The target was a BFN domain-containing protein from Ornithobacterium rhinotracheale. Its site comprised a helix, the loop that follows it and neighboring strands, together with a helical region much later in the chain.

Target sequence: MDLVKLSIRGISYSSANSEAYILILEEDETQKKIPIVIGNFEAQAIAMALEKDLSTPRPLTHDLFVTFIQRMNAKLKSVIIYKFHEGVFFSNLIFEKENGELFELDSRTSDAIALGLRVEAPIFAYQQVVQQAGVEFKIVEDEEVEEEESELDEIQDKIEQTIEEVIEEVANTPSPSDIRQKDMDEKTLAYSYKFIKETMDKLPFGNMSWGTFNNNDLEGLKNIAISHEDYEFAGMVVEELKRRENSK

Starting minibinder, 68 residues: SIAAQLAFNTLLEQYRLDPGDEEAEEIFEELTENPERIVRLKTFGDFLVITYRDDDGEIQPLPLILRQ

This is the structural model for those sequences.
Amino acid sequence: MDLVKLSIRGISYSSANSEAYILILEEDETQKKIPIVIGNFEAQAIAMALEKDLSTPRPLTHDLFVTFIQRMNAKLKSVIIYKFHEGVFFSNLIFEKENGELFELDSRTSDAIALGLRVEAPIFAYQQVVQQAGVEFKIVEDEEVEEEESELDEIQDKIEQTIEEVIEEVANTPSPSDIRQKDMDEKTLAYSYKFIKETMDKLPFGNMSWGTFNNNDLEGLKNIAISHEDYEFAGMVVEELKRRENSK
Amino acid sequence: SIAAQLAFNTLLEQYRLDPGDEEAEEIFEELTENPERIVRLKTFGDFLVITYRDDDGEIQPLPLILRQ
């Protein structure tokens, strides 16, 4: 039995059922499409894995399972879609133990894909599954989107830079006319103080990264905190300055 | 993309997204009702930056705090 490699093409809405989604797989060699009908929760789990730029504060179920596998020193080697019967796809998760022994777990195909994507495991199907479930159809996409993708990436970079500039404006950008004024101005420091305070109040233990502030900006934040009689905040800044000095 | 909309809905359901002020809250509420406007999601530290299309079709950012 020949295995063929599949890739995720995307997720689409079901025109026949507004509460269902269609996961589109694509055979790498032939570009044949394999549509898999999935529910909303299954689609969400897969979409979270497809969004590579997201990092969440606490693991969702599939992330937790990946963590468990890794803590057991095991590896998800591959996903194998081994059967298509009456509209249902059947999959195995192929694991390798630390000692090299392989074992299989049966899984819903949606869950297997969600796990496989998170660890970048290859997804395979038996050729007869692709023959039974595969379709030749053109997925309607807008034409060349390369220009739009480049434009969106540039806009996203500007957004991140704007946020950083509002918080960390002069961290790495010296004043044009005075090298001694390469530090953040008072307005930017005041905004950074407000923003950090709002963030610190919403995080249980002050899990804020200071890494984008230079030492002069940290001194400015300390002084602003003192001017608001916020000695706890000022103390946290002093502790960071000490940490940097000790790490040389 | 539909993946970005689904990821946004997952973040709404499983985490807390905090807008910074009343204007940001209004935009956030609009996006929850019109998730098709969402173009891109990216986390930056504890911040989620949503790139979306406004009523004029222009690309705009919405930074939020992403928390448990």
């Amino acid at each position: 039995m020949d295995l063929v490699k599949l890739s995720i093409r995307g997720i689409s809405y079901s025109s026949a059922n507004s509460e269902a989604y269609i996961l589109i797989l694509e055979e790498d060699e032939t570009q044949k499409k394999i549509p898999i009908v999935i529910g909303n929760f299954e689609a969400q789990a897969i979409a979270m894995a497809l969004e590579k730029d997201l990092s969440t504060p606490r693991p969702l179920t599939h992330d937790l399972f990946v963590t468990f596998i890794q803590r057991m020193n095991a590896k998800l080697k591959s996903v194998i879609i081994y059967k298509f019967h009456e509209g249902v796809f059947f999959s195995n998760l192929i694991f390798e133990k630390e000692n090299g022994e392989l074992f299989e777990l049966d899984s819903r195909t949606s869950d297997a894909i969600a796990l496989g994507l998170r660890v970048e495991a290859p997804i395979f199907a038996y050729q007869q599954v692709v023959q039974q479930a595969g379709v030749e159809f053109k997925i309607v996409e807008d034409e060349e989107v390369e220009e739009e993708e480049s434009e969106l990436d540039e806009i996203q970079d500007k957004i991140e830079q704007t946020i950083e500039e509002v918080i960390e404006e002069v961290a790495n950008t010296p004043s044009p006319s005075d090298i001694r004024q390469k530090d953040m101005d008072e307005k930017t420091l005041a905004y950074s103080y407000k923003f950090i305070k709002e963030t610190m109040d919403k995080l249980p233990f002050g899990n804020m990264s200071w890494g984008t502030f230079n030492n002069n900006d940290l001194e400015g934040l300390k002084n602003i905190a003192i001017s608001h009689e916020d000695y706890e905040f000022a103390g946290m800044v002093v502790e960071e300055l000490k940490r940097r000095e000790n790490s040389k | 993309s539909i993946a970005a909309q689904l990821a946004f809905n997952t973040l709404l359901e499983q985490y807390r997204l905090d807008p910074g002020d009343e204007e940001a809250e209004e935009i956030f509420e609009e996006l929850t009702e019109n998730p098709e406007r969402i173009v891109r999601l990216k986390t930056f530290g504890d911040f989620l930056v949503i790139t979306y299309r406004d009523d004029d079709g222009e690309i705009q950012p919405l930074p939020l705090i992403l928390r448990q």

The binder's first helix lay against target I11, Y21 and the helix bearing Q44, while binder Y15, T43 and L66 met the target loop from D53 to L60. Binder F47 reached target F195 in the later region. All structures and effects on binding described here were computational judgments, not measurements.

## Candidate 1: F44→D

Per the model, binding after F44→D moved neither up nor down. The phenylalanine, on the binder's second strand, had no consistent partner, whereas aspartate hydrogen-bonded to target S209 in a shifted pose. The new bond brought no evident benefit, and the starting design remained the incumbent.

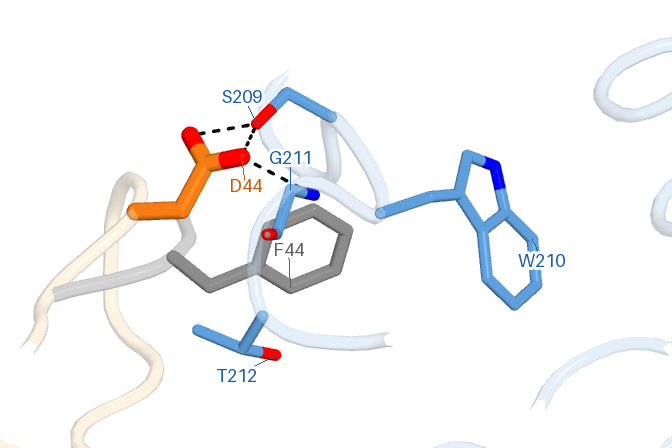
F44→D near target S209 and W210, with the old binder laid onto the new pose; the old side chain is gray, the new one orange and target residues blue. These views use one predicted model apiece and draw its polar contacts as dashes; the text goes by what most predictions agree on, which may be fewer bonds.

## Candidate 2: Y15→L

The model indicated that Y15→L likely diminished binding greatly. This loop tyrosine had rested against target T56, P57, R58 and L60, hydrogen-bonding to T56 and the R58 backbone. The leucine variant could not be placed reliably, suggesting that hydrophobic bulk alone could not replace the ring and its hydroxyl.

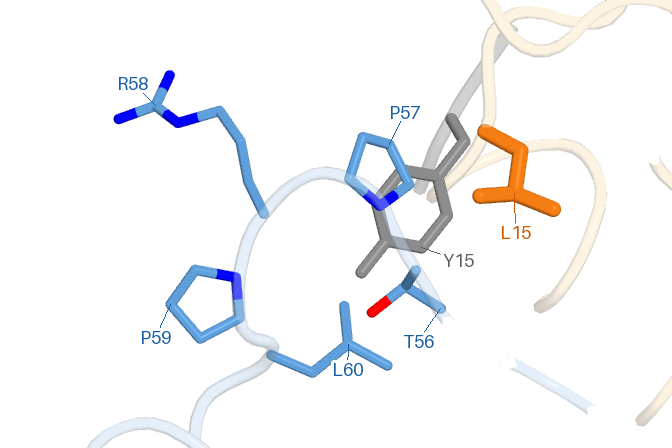
Y15→L laid onto the earlier pose, beside target T56 through L60.

## Candidate 3: F47→R

The F47→R variant was predicted to bind better. On the third strand, phenylalanine had touched target F195; arginine found no lasting partner, and the pose shifted, parting binder D46 from target L203. These losses did not explain the gain, although a polar residue may have suited this position better. The variant became the incumbent.

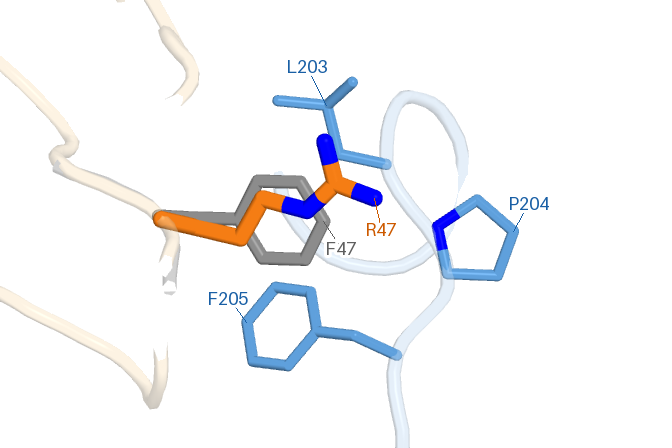
F47→R near target L203, P204 and F205, with the old binder laid onto the new pose.

## Candidate 4: P61→M

Modelled binding held level after P61→M. Unlike proline, methionine reached from the fourth strand to target F195, and in the altered pose binder K42 formed a salt bridge with target D53. Neither produced a net advantage, so proline stayed.

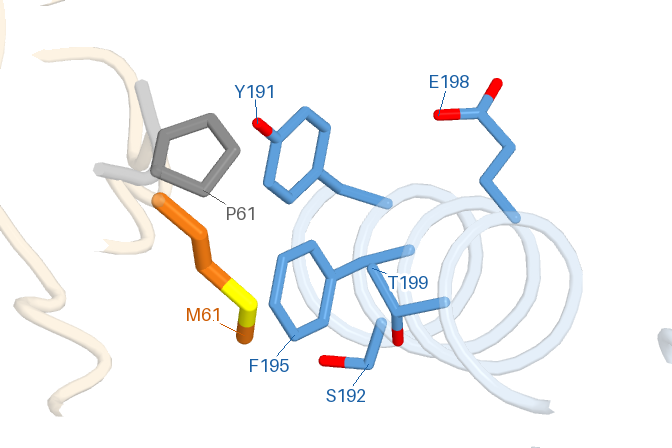
P61→M with target Y191, S192 and F195.

## Candidate 5: Q68→M

According to the model, Q68→M likely weakened binding. The binder's terminal glutamine had only grazed target P57 and R58, while methionine settled against R58 as the pose moved. A polar side chain may have been preferable at a chain end beside a charged residue.

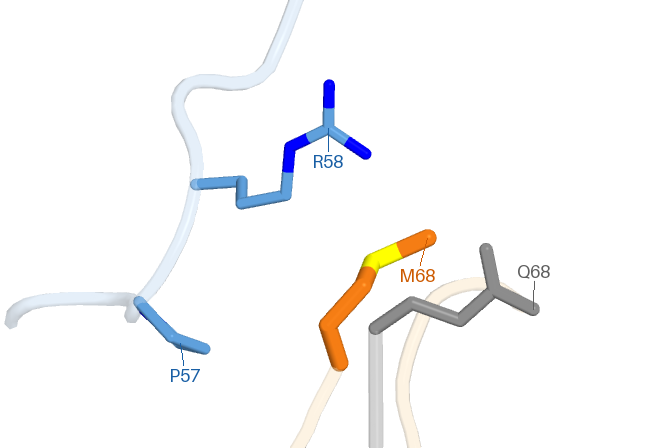
Q68→M beside target P57 and R58.

## Candidate 6: R47→N

The R47→N variant was expected to bind about as well as the incumbent. Neither residue held a stable target contact, which suggested that the earlier gain came from replacing phenylalanine with something polar rather than from adding positive charge. Arginine was retained.

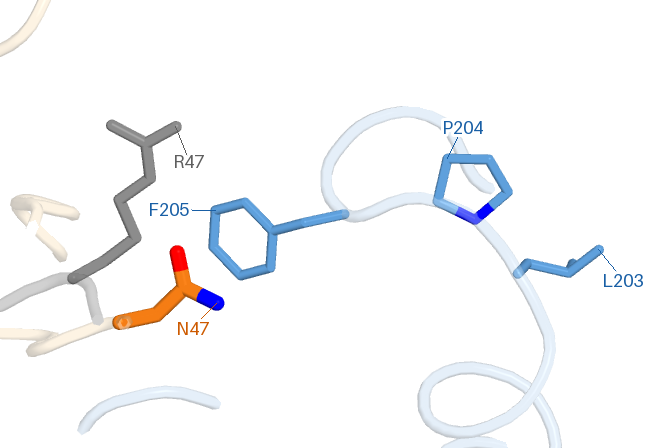
R47→N with target L203, P204 and F205.

## Candidate 7: A3→T/F44→I

Predicted binding moved upward after A3→T/F44→I. In the first helix, threonine kept alanine's contact with target A47 and extended it to L50 and E51. Isoleucine lost the phenylalanine's glancing contacts with target F195 and M208, and the shifted pose let binder Q68 hydrogen-bond to target R58. Fuller helix packing was a plausible cause, but neither substitution was tested alone. Both were carried forward.

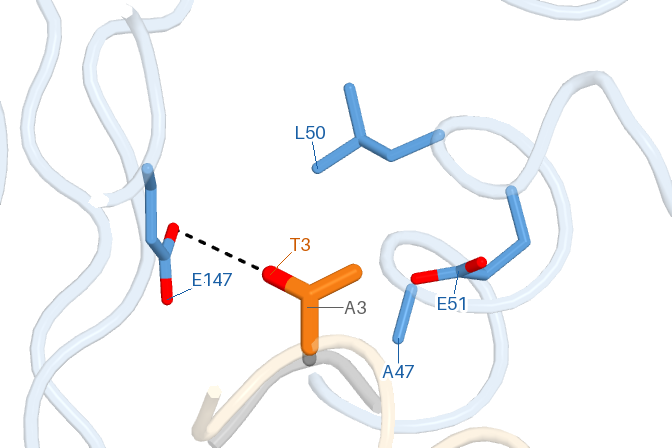
A3→T near target A47, L50 and E51, with the old binder laid onto the new pose.

## Candidate 8: T10→V

By the model's account, T10→V likely reduced binding sharply. This first-helix threonine had hydrogen-bonded to target Q44 and leaned on M48; with valine, no dependable arrangement emerged. Because valine has nearly the same shape but no hydroxyl, the result pointed to the importance of the hydrogen bond.

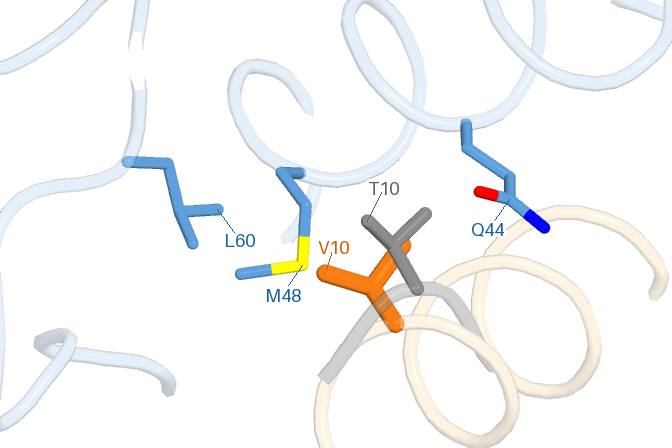
T10→V with target Q44, M48 and L60.

## Candidate 9: T43→K

The T43→K variant probably bound worse, as modelled. From the second strand, threonine had hydrogen-bonded to the backbone of target D53 and S55. Lysine still touched target L54 and bonded to S55, but the main-chain pairing with D53 disappeared. Binder Y15 also traded its bonds to target T56 and R58 for one to S55, so the long side chain seemed to disturb alignment along the loop.

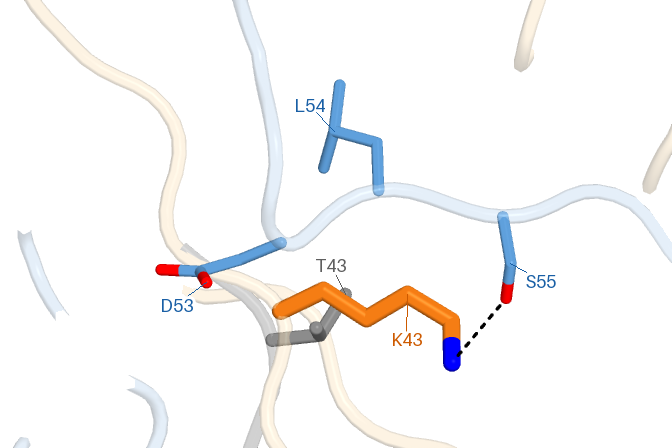
T43→K beside target D53, L54 and S55, with the old binder laid onto the new pose.

## Candidate 10: L66→K

Computed binding fell steeply after L66→K. Leucine on the fourth strand had covered target P57, and the lysine variant had no well-defined position on the target. A charged group was presumably a poor match for the nonpolar proline ring, although an effect on the binder's own fold was also possible.

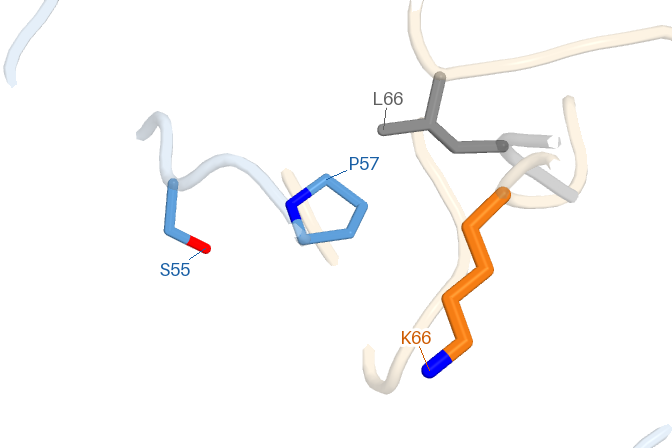
L66→K near target S55 and P57.

## Candidate 11: A7→L/K42→N

The model suggested that A7→L/K42→N severely impaired binding. In the first helix, alanine had lightly brushed the target, whereas leucine pressed against target M48 and E51. Asparagine preserved lysine's contact with target D53. As the pose changed, binder I2 lost target I11, and binder T3 lost target L50 and E51. The bulkier leucine may have displaced the helix, but the two effects could not be separated.

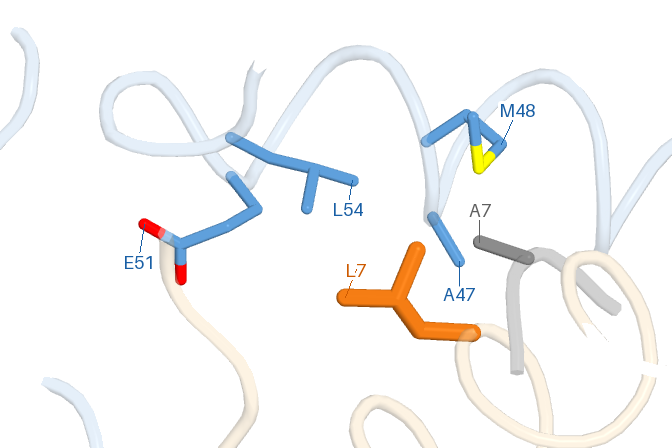
A7→L among target A47, M48, E51 and L54.

## Candidate 12: R40→Y/Y52→F

The R40→Y/Y52→F variant was predicted to bind worse. Arginine on the second strand had scarcely reached target L152; in a new pose, tyrosine met target K182 and M184 and hydrogen-bonded to D185 and T188. Binder position 52, on the third strand, had no regular target partner in either form. The added contacts left the decline unexplained.

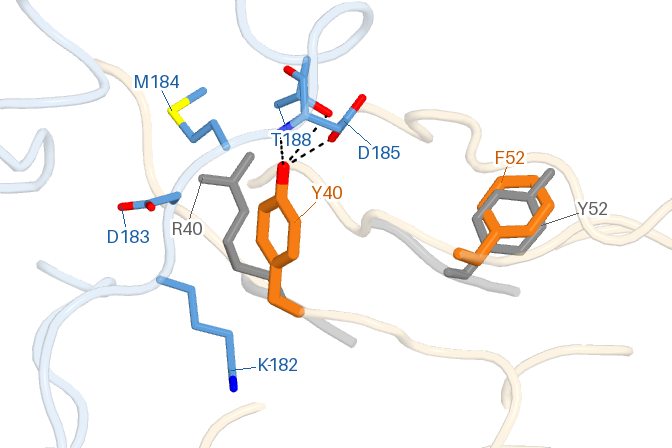
R40→Y/Y52→F with target K182, M184, D185 and T188, the old binder laid onto the new pose.

## Candidate 13: K42→F

Per the model, binding rose substantially after K42→F. Lysine on the second strand had contacted only target D53, while phenylalanine also reached M184, T188 and T212. Its ring plausibly supplied a broad nonpolar surface linking the two regions of the site.

In the shifted pose, binder R40 gained a salt bridge to target D53, contact with R180 and a bond to the T212 backbone, while binder A4, Q5 and Q68 lost hydrogen bonds. This variant became the incumbent.

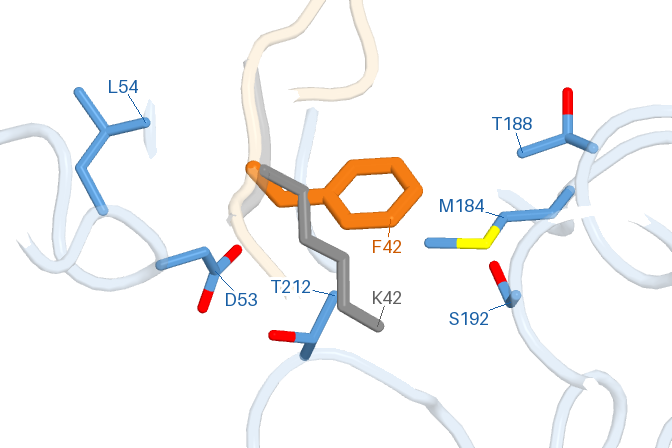
K42→F among target D53, M184, T188 and T212, with the old binder laid onto the new pose.

## Candidate 14: R47→F

The reversion R47→F likely diminished binding, the model indicated. By this stage, arginine lay against target F195 and formed a salt bridge with E198. Phenylalanine touched both but could not pair with the acid, so a charge that had earlier seemed dispensable may have become useful.

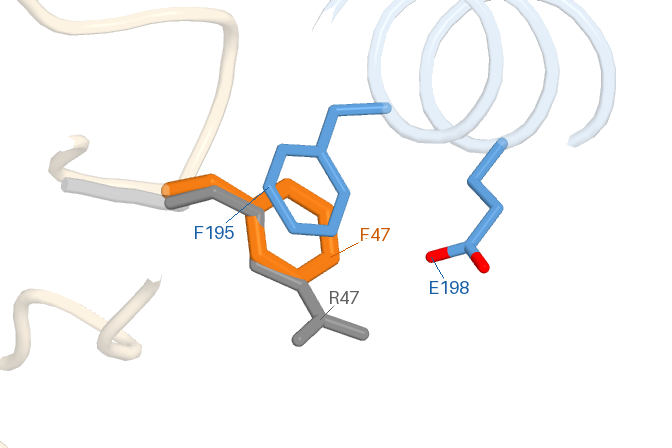
R47→F beside target F195 and E198.

## Candidate 15: G45→E

The G45→E variant was expected to bind much worse. This loop glycine had just skimmed target T199. Glutamate contacted target T199 and L203, but the salt bridge between binder R47 and target E198 was lost. The new acid may have been unfavorable near E198, or the turn may have needed glycine's flexibility.

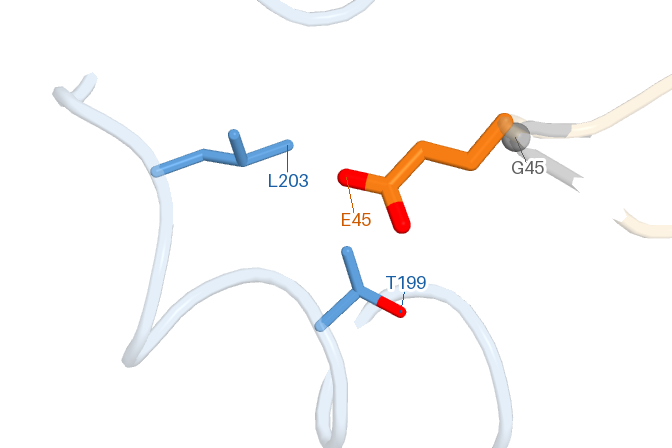
G45→E near target T199 and L203.

## Candidate 16: L41→I/R47→K

Computed binding was essentially unchanged after L41→I/R47→K. On the second strand, isoleucine kept leucine's contact with target L54 and added E51, while lysine reproduced arginine's interactions with target F195 and E198. Binder T3 and A4 gained hydrogen bonds to target E51, but binder I2 left target Y21 and binder R40 lost its salt bridge. The conservative pair appeared tolerated but was not adopted.

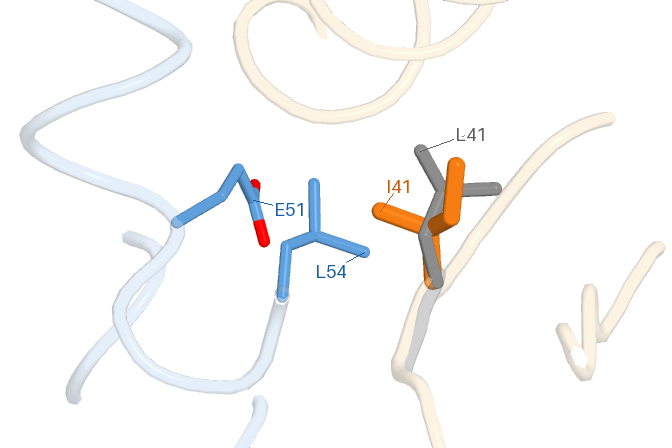
L41→I beside target E51 and L54.

## Candidate 17: T10→Y

In the model, T10→Y likely caused a large loss of binding. Tyrosine spread over target Q44, A45, M48 and L60 but lacked threonine's hydrogen bond to Q44. Despite new bonds to target E51, the start of the helix lost the packing made by binder T3. Together with the valine result, this suggested that position 10 needed a hydroxyl on a short side chain.

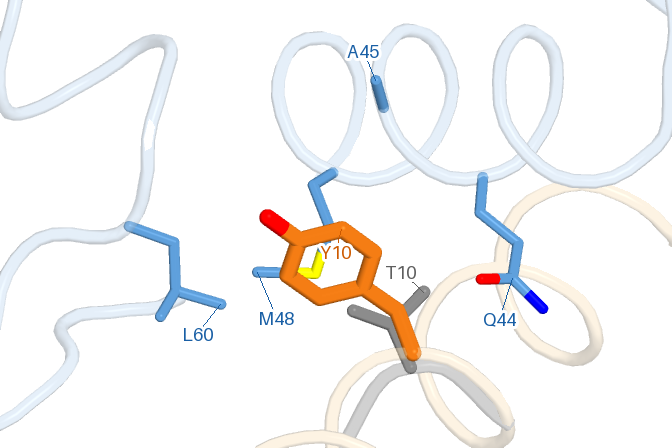
T10→Y with target Q44, A45, M48 and L60.

## Candidate 18: V39→W/R40→Y

The V39→W/R40→Y variant was predicted to bind far less well. On the second strand, valine had made marginal contact with target I179, while arginine had engaged target D53, I179, R180 and T212. The variant yielded no trustworthy placement. Crowding by tryptophan, loss of the arginine's salt bridge or both could have been responsible.

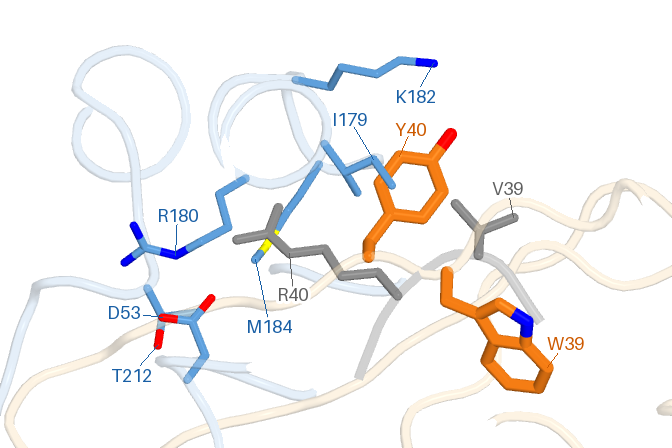
V39→W/R40→Y laid onto the earlier pose, near target D53, I179, R180 and T212.

## The resulting design

The best design was candidate 13, which carried A3→T/K42→F/F44→I/R47 in place of the starting F47 and was predicted to bind far better than the starting design.

Final sequence: SITAQLAFNTLLEQYRLDPGDEEAEEIFEELTENPERIVRLFTIGDRLVITYRDDDGEIQPLPLILRQ

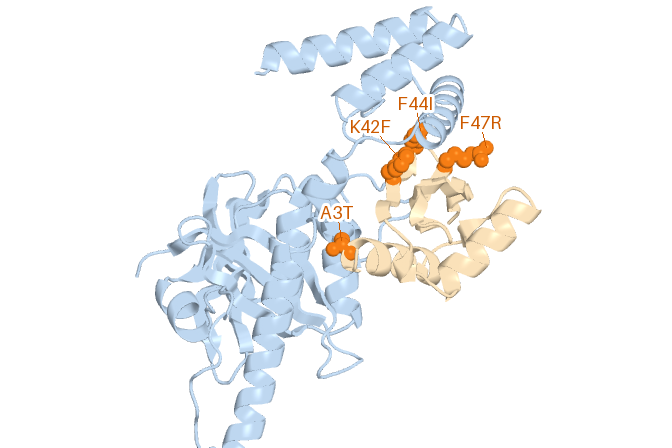
The whole final complex, with the target pale blue, the binder pale orange and side chains that differ from the start as orange spheres.

The predictions favored a first helix with nonpolar I2 and L6 against target I11 and Y21, and a small hydrogen-bonding threonine at position 10 facing target Q44. Along the target loop, they favored tyrosine at binder position 15 for packing and hydrogen bonds, threonine at 43 for backbone pairing, and leucine at 66 over target P57.

Toward the later region, the preferred binder had an aromatic ring at 42 against target M184, T188 and T212, with R40 nearby pairing with target D53. Position 47 was best polar, and in the final pose arginine or apparently lysine suited target E198. Binder T3 and I44 were supported only as a pair, with I44 ultimately resting on target S192, F195 and I196.

The predictions argued against valine or tyrosine at binder position 10, leucine at 15, lysine at 43 or 66, glutamate in place of G45, phenylalanine at 47 and methionine at 68. Larger residues at 7 and 39, and tyrosine at 40, were also suspect, although they were tested only in pairs. Added contacts were generally a poor exchange for the hydrogen bonds made by binder T10, Y15 and T43.